The target is the putative bacterial mRNA interferase YoeB.

Target sequence: MMIETDKESEEYTFEYTKKYASDIVLHKKSGQKKLLDKIASFLEELSQHPITGTGQVEPLKGYSERNVYSRRIDKKHRLIYEVFEDKKRVALLSAYGHYDE

Starting minibinder sequence: MKEKILELAKKAKGKPEEKSFPFVPPSKDSEELEVDLEDGYILLYAKSKNSAVIVVIKNGEVVEKANIQDEDYYEKIKNYLLSR

In silico complex, binder last:
């Protein structure tokens, strides 16, 4: 009975969108180091278990046909991402602002 | 990989600085590089175990992006930078 292979073969890969990249650059230029550290911790979780973990994971109802989720970075900002379970992929959609904006 | 990106930055007259950048999950195998190129361009490179990306930024906006799971990504970014 082997246990070591299952954990390492289940990692998700990331697809980086232009919006996500622009949001990260904005946070960096604004000196938001604590927010960036929070986002980094979310990415570590997403690579292993994208729909569970910290940040009050919630599916977004405005994307009902898609597996889009949010995690709370802080009061003002959310990480928005889409999960493709069949391809073991997470698309990082945005990291700035609140979903009602 | 970082060495190839540094060479590309020198051809594009960049001033490379190694910085932390949270595009990718942190790991012992991760690599991150930010290069300040001339004319308001920035080249960002980030690699983790499972994913990698090169991003070209002009005045705070992403103008080119390549995910680098395959080797042709380098030529795509090189051609963009040298043709600008």

All structures and binding effects described here are predicted by computation, and none has been measured in the laboratory.

The first design is Ser20His + Phe21Leu. In this binder loop, Ser20 grazes target Lys28, and Phe21 rests against target Ile24 and Lys28. Predicted binding is essentially unchanged, and the starting sequence remains the working design. His20 makes no lasting contact and Leu21 only brushes Lys28, suggesting that the aromatic ring at 21 is dispensable.

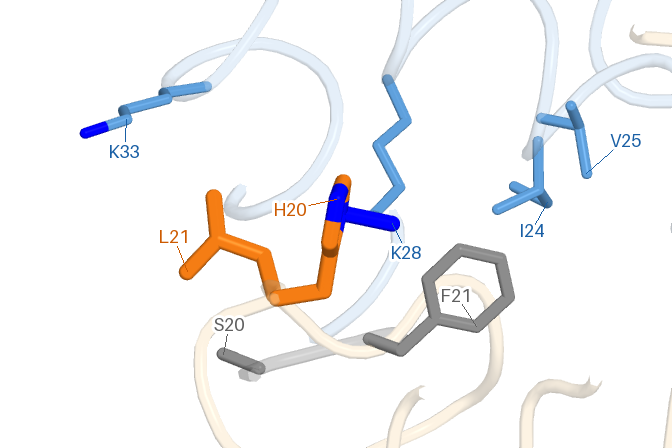
Ser20His + Phe21Leu near target Ile24 and Lys28, with old side chains gray, new ones orange and target residues blue. Each close-up shows one of several predicted models, with close polar atoms joined by dashes; some don't hold up in repeat predictions, and the text doesn't count them.

In Lys19Asp + Glu34Gln, binder Lys19 starts out just touching target Lys28, while strand residue Glu34 forms a salt bridge with it. The predicted effect is negative. No reliable bound arrangement emerges, so losing the salt bridge to a neutral glutamine is only a possible explanation.

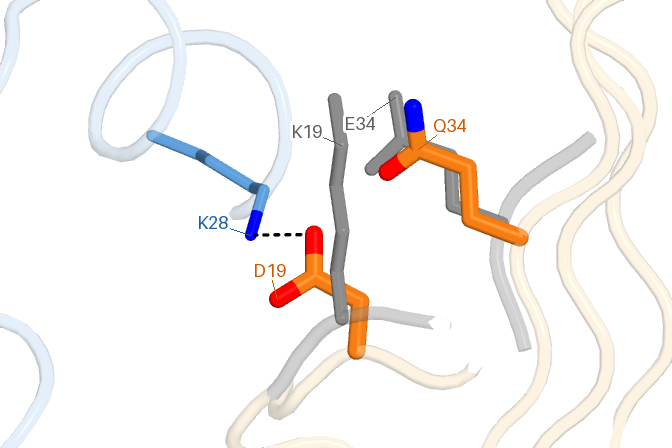
Lys19Asp + Glu34Gln beside target Lys28.

Phe21Leu + Pro22Phe changes adjacent binder loop positions. Phe21 contacts target Ile24 and Lys28; Pro22 lies against target Ile24, Leu36 and Ala40 and hydrogen-bonds through its backbone to Tyr20. Predicted binding is much stronger, and this becomes the working design.

Leu21 touches the target lightly, while Phe22 settles against target Lys28 and Leu36. A large ring plausibly suits the leucine and the lysine's hydrocarbon stem, though neither mutation is tested alone. The gain comes despite losing the Tyr20 hydrogen bond, binder Glu34's salt bridge and contacts from binder Val24 and Pro25.

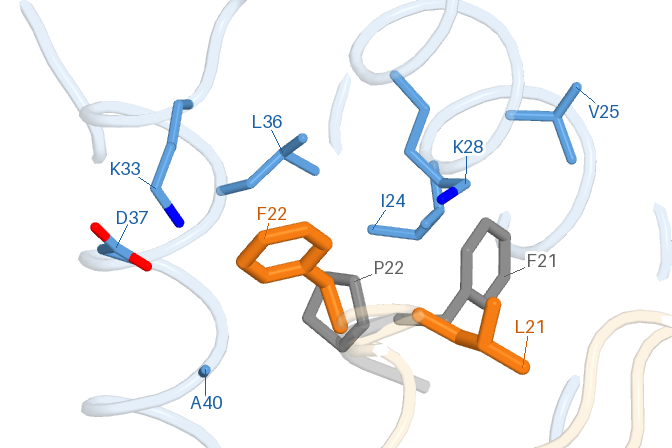
Phe21Leu + Pro22Phe with target Ile24, Lys28, Leu36 and Asp37.

Ile57Val + Glu64Asp shortens two binder strand residues: Ile57, which leans on target Val25, and Glu64, which has no lasting target contact. The predicted effect is positive, and both mutations are carried forward. Val57 only skims Val25 and Asp64 stays clear of the target, so the contacts do not explain the gain.

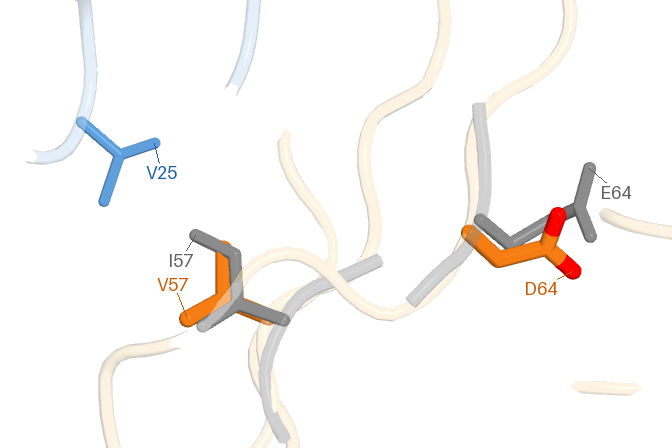
Ile57Val + Glu64Asp with target Val25.

Next comes Ser51Lys + Val62Phe. Binder loop residue Ser51 touches target Phe14 and hydrogen-bonds to its backbone, while strand residue Val62 nestles among Lys18, Ala21, Ser22 and Val25 of a target helix. Predicted binding is much weaker, and the complex cannot be modelled with confidence. Both replacements are larger, so crowding at either site could be responsible.

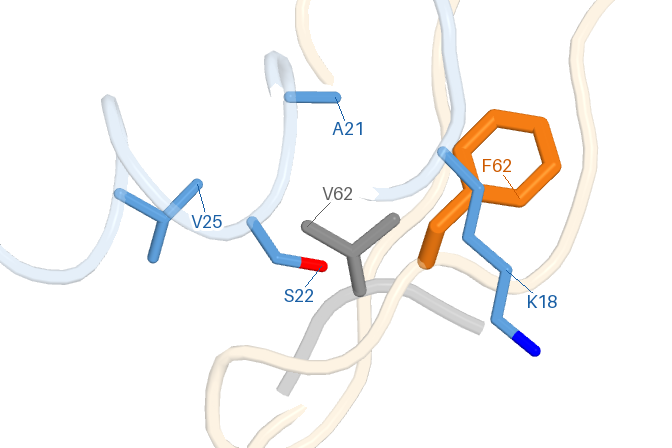
Val62Phe with target Lys18, Ala21, Ser22 and Val25.

Phe23Met + Val63Ala replaces binder Phe23, which covers target Tyr16, Ala21 and Ile24 and makes a backbone hydrogen bond to Tyr16, along with Val63, which grazes target Lys18. Here the predicted effect is negative. Met23 keeps the Tyr16 interactions but loses Ala21 and Ile24, Ala63 has no steady contact, and binder Phe22 shifts from target Lys28 to Asp37. A flexible methionine may fill this hydrophobic patch less well than a ring.

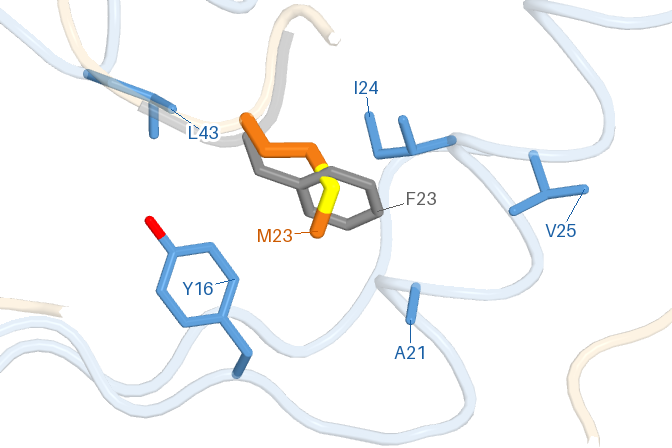
Phe23Met with target Tyr16, Ala21 and Ile24.

Ser51Met + Val63Ala revisits binder Ser51, hydrogen-bonded to the target's Phe14 backbone, and Val63, at the edge of target Lys18. Predicted binding is weaker. Met51 still touches Phe14 but lacks the hydrogen bond, and Ala63 still brushes Lys18. New contacts from binder Lys49 to target Glu11 and binder Lys65 to target Tyr16 do not compensate. The serine hydroxyl probably matters, although Val63Ala could contribute both here and in the previous design.

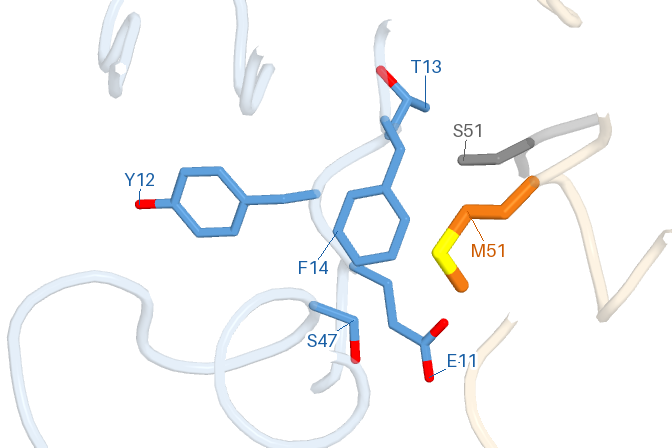
Ser51Met with target Thr13 and Phe14.

In Ala12Leu + Pro26Lys, the binder's helical Ala12 has no steady target contact, and loop residue Pro26 lightly touches target Ala40. The predicted effect is positive, making this the working design.

Lys26 forms a salt bridge with target Asp37 and lies along Ala40, though it also approaches the like-charged target Lys33. Leu12 remains off the interface. Binder Phe22, Asn50 and Val57 gain contacts with target Asp37, Thr13 and Val25 respectively, while binder Gly60 and Asn67 each lose one. The new charge pair is the likeliest reason, but Leu12 could help indirectly.

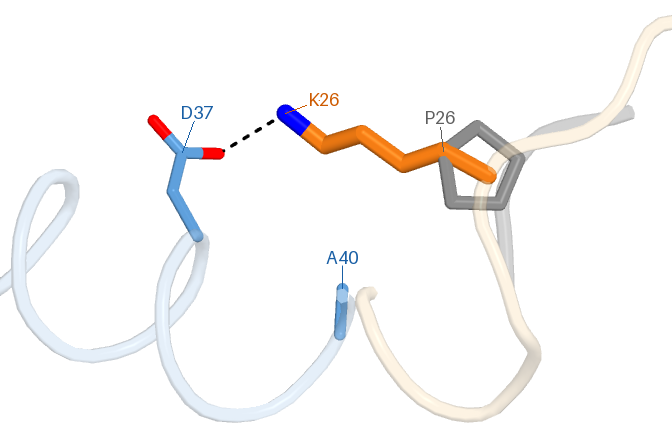
Pro26Lys with target Asp37 and Ala40.

Ile42Thr + Lys65Leu alters two binder strands. Ile42 makes no lasting target contact; Lys65 hydrogen-bonds to the target's Tyr16 backbone and rests against Thr17 and Lys18. Predicted binding holds about level, and the working design stays. Thr42 is also out of contact, while Leu65 meets Tyr16 and Lys18. Its hydrophobic contact may offset the missing hydrogen bond.

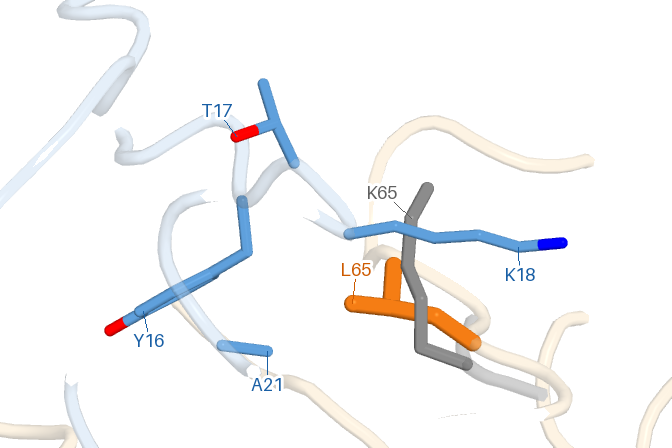
Lys65Leu with target Tyr16, Thr17 and Lys18.

Val35Ser + Lys65Leu pairs the same mutation of binder Lys65, which spans target Tyr16 to Lys18, with one at Val35, a strand residue without steady target contact. The predicted effect is strongly negative, with no trustworthy placement of the binder. Since Leu65 was just tolerated, suspicion falls on Ser35. Valine favors strands, and a small polar replacement may undermine the binder's fold.

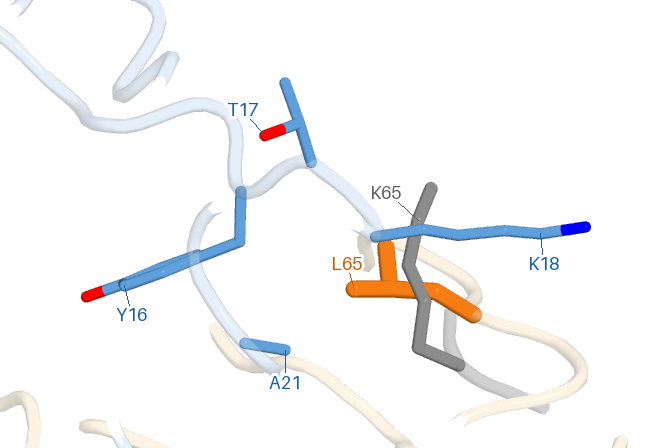
Lys65Leu beside target Tyr16, Thr17 and Lys18.

With Lys26Ala + Ile68Thr, the binder residues replaced are Lys26, which pairs with target Asp37 and touches Ala40, and Ile68, which skims target Thr13 and Phe14. Predicted binding weakens. Ala26 keeps the Ala40 contact and adds a hydrogen bond between their backbones, but cannot form the salt bridge. Thr68 only grazes Phe14, and binder Phe22 and Asn50 each lose an interaction. This fits a useful charge pair at 26, without isolating it.

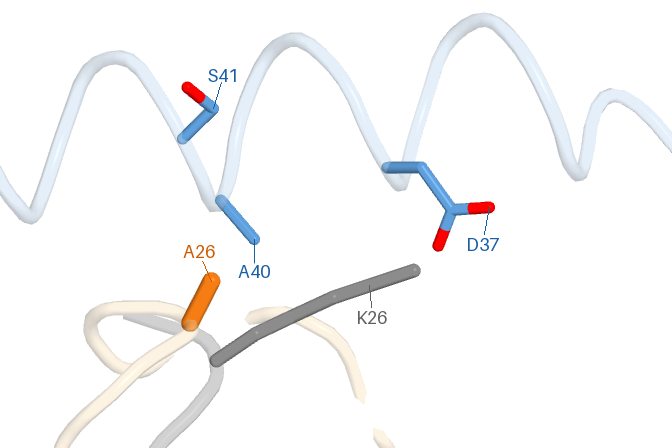
Lys26Ala with target Asp37 and Ala40.

Leu44Ile + Asn50Tyr involves binder strand residue Leu44, just touching target Val25, and loop residue Asn50, which hydrogen-bonds to target Glu11 and Thr13. Predicted binding is far weaker. Ile44 has no steady contact, and Tyr50 rests on Glu11 with neither hydrogen bond; binder Lys65 also loses its bond to target Tyr16. A bulky ring may suit this stretch of target backbone poorly, though Ile44 could share the cost.

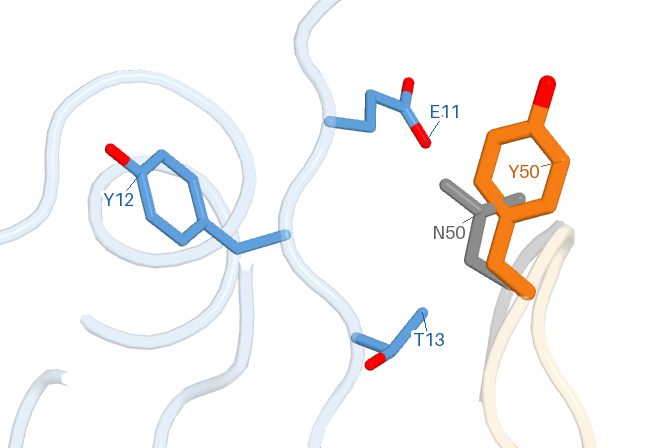
Asn50Tyr with target Glu11, Tyr12 and Thr13.

Val57Tyr + Lys65Asp changes binder Val57, against target Val25, and Lys65, bonded to the target's Tyr16 backbone. The predicted effect is negative. Tyr57 still meets Val25, but Asp65 only brushes target Tyr16 and Lys18, and binder Gln69 loses its hydrogen bond to target Phe14. Aspartate offers neither lysine's hydrogen-bond donor nor leucine's hydrophobic surface, which may explain the loss, as might the bulk of Tyr57.

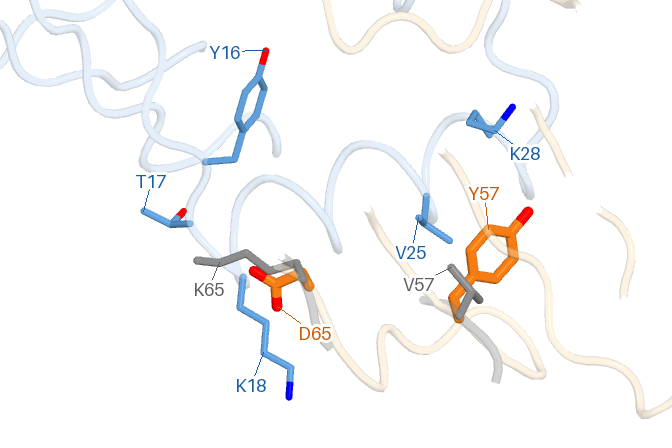
Val57Tyr + Lys65Asp with target Tyr16, Lys18 and Val25.

In Leu44Ile + Gln69Lys, binder Leu44 grazes target Val25, while loop residue Gln69 hydrogen-bonds to the target's Phe14 backbone and contacts Glu15 and Arg89. The predicted effect is large and negative. Ile44 lightly touches target Val25 and Lys28. Lys69 loses the glutamine's interactions and puts a positive charge near Arg89, making repulsion a likely cause. However, both designs containing Ile44 fall sharply, so its branching may also disturb the binder's sheet.

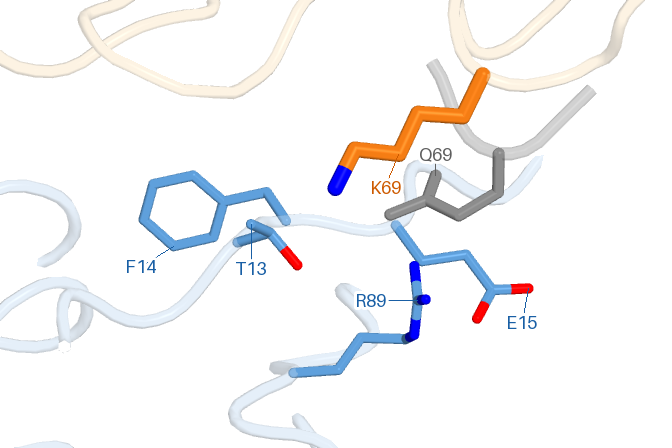
Gln69Lys with target Phe14, Glu15 and Arg89.

Lys65Leu + Ile68Lys replaces binder Lys65, which lies along target Tyr16 to Lys18, and Ile68, on the fringe of target Thr13 and Phe14. The predicted effect is neutral, and neither mutation is kept. Leu65 again meets Tyr16 and Lys18, while Lys68 makes no lasting contact. Ile68's light touch therefore appears expendable.

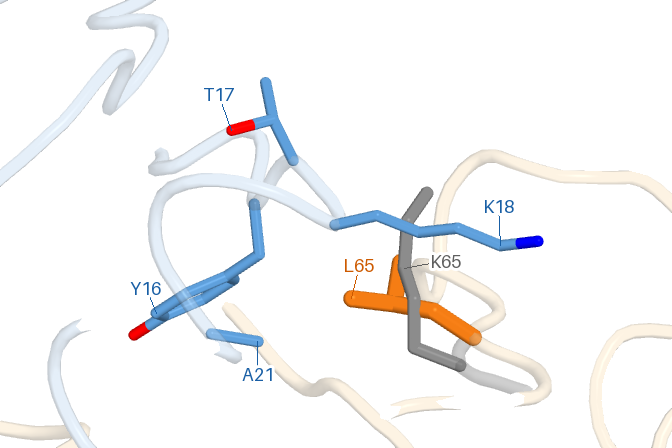
Lys65Leu near target Tyr16, Thr17 and Lys18.

Leu21Met + Ile68Met changes two peripheral binder residues, Leu21 beside target Ile24 and Lys28, and Ile68 beside target Thr13 and Phe14. Predicted binding is much weaker. Met21 keeps the same light contacts, Met68 has no steady ones, and binder Glu34 regains its salt bridge with target Lys28. These contacts do not account for so large a drop.

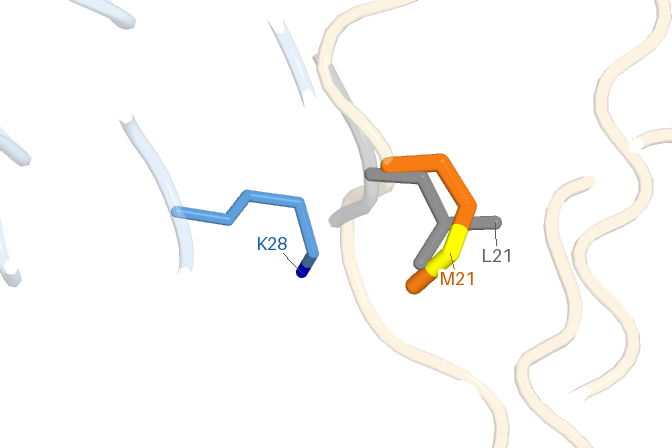
Leu21Met beside target Lys28.

The best design overall carries Ala12Leu + Phe21Leu + Pro22Phe + Pro26Lys + Ile57Val + Glu64Asp. Its predicted binding is much stronger than that of the starting sequence, and its interface is modelled with confidence.

Final sequence: MKEKILELAKKLKGKPEEKSLFFVPKSKDSEELEVDLEDGYILLYAKSKNSAVIVVVKNGEVVDKANIQDEDYYEKIKNYLLSR

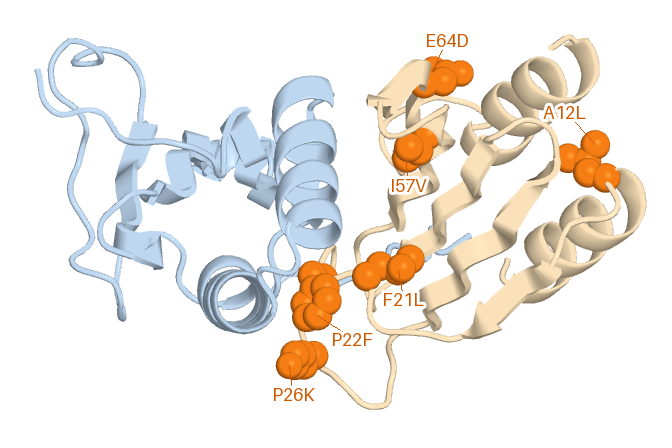
The final complex, with the target pale blue, the binder pale orange and side chains that differ from the start as orange spheres.

Against YoeB, the predictions favor a hydrophobic center with polar contacts at its edges, although paired mutations leave individual contributions uncertain. Aromatic rings suit binder position 22, against target Lys28 and Leu36, and position 23, over target Tyr16, Ala21 and Ile24. Binder Pro25 extends this surface to target Phe14 and Leu43. Compact valines at binder positions 53, 55, 57 and 62 cover target Tyr16 and the helix face from Lys18 to Val25.

At the edges, the predictions favor lysine at binder position 26, within reach of target Asp37, and neutral polar residues at 50, 51, 67 and 69, which hydrogen-bond to the target backbone between Glu11 and Tyr16. Binder position 65 accepts lysine or leucine. The salt bridge from binder Glu34 to target Lys28 seems optional once Phe22 is present.

The predictions argue against bulky replacements at binder positions 50, 51, 57 and 62, aspartate at 65, and positive charge at 69 beside target Arg89. They also favor keeping binder Val35, Leu44 and Val63, and avoiding the methionine pair at 21 and 68, since even residues with little target contact may help hold the interface in shape.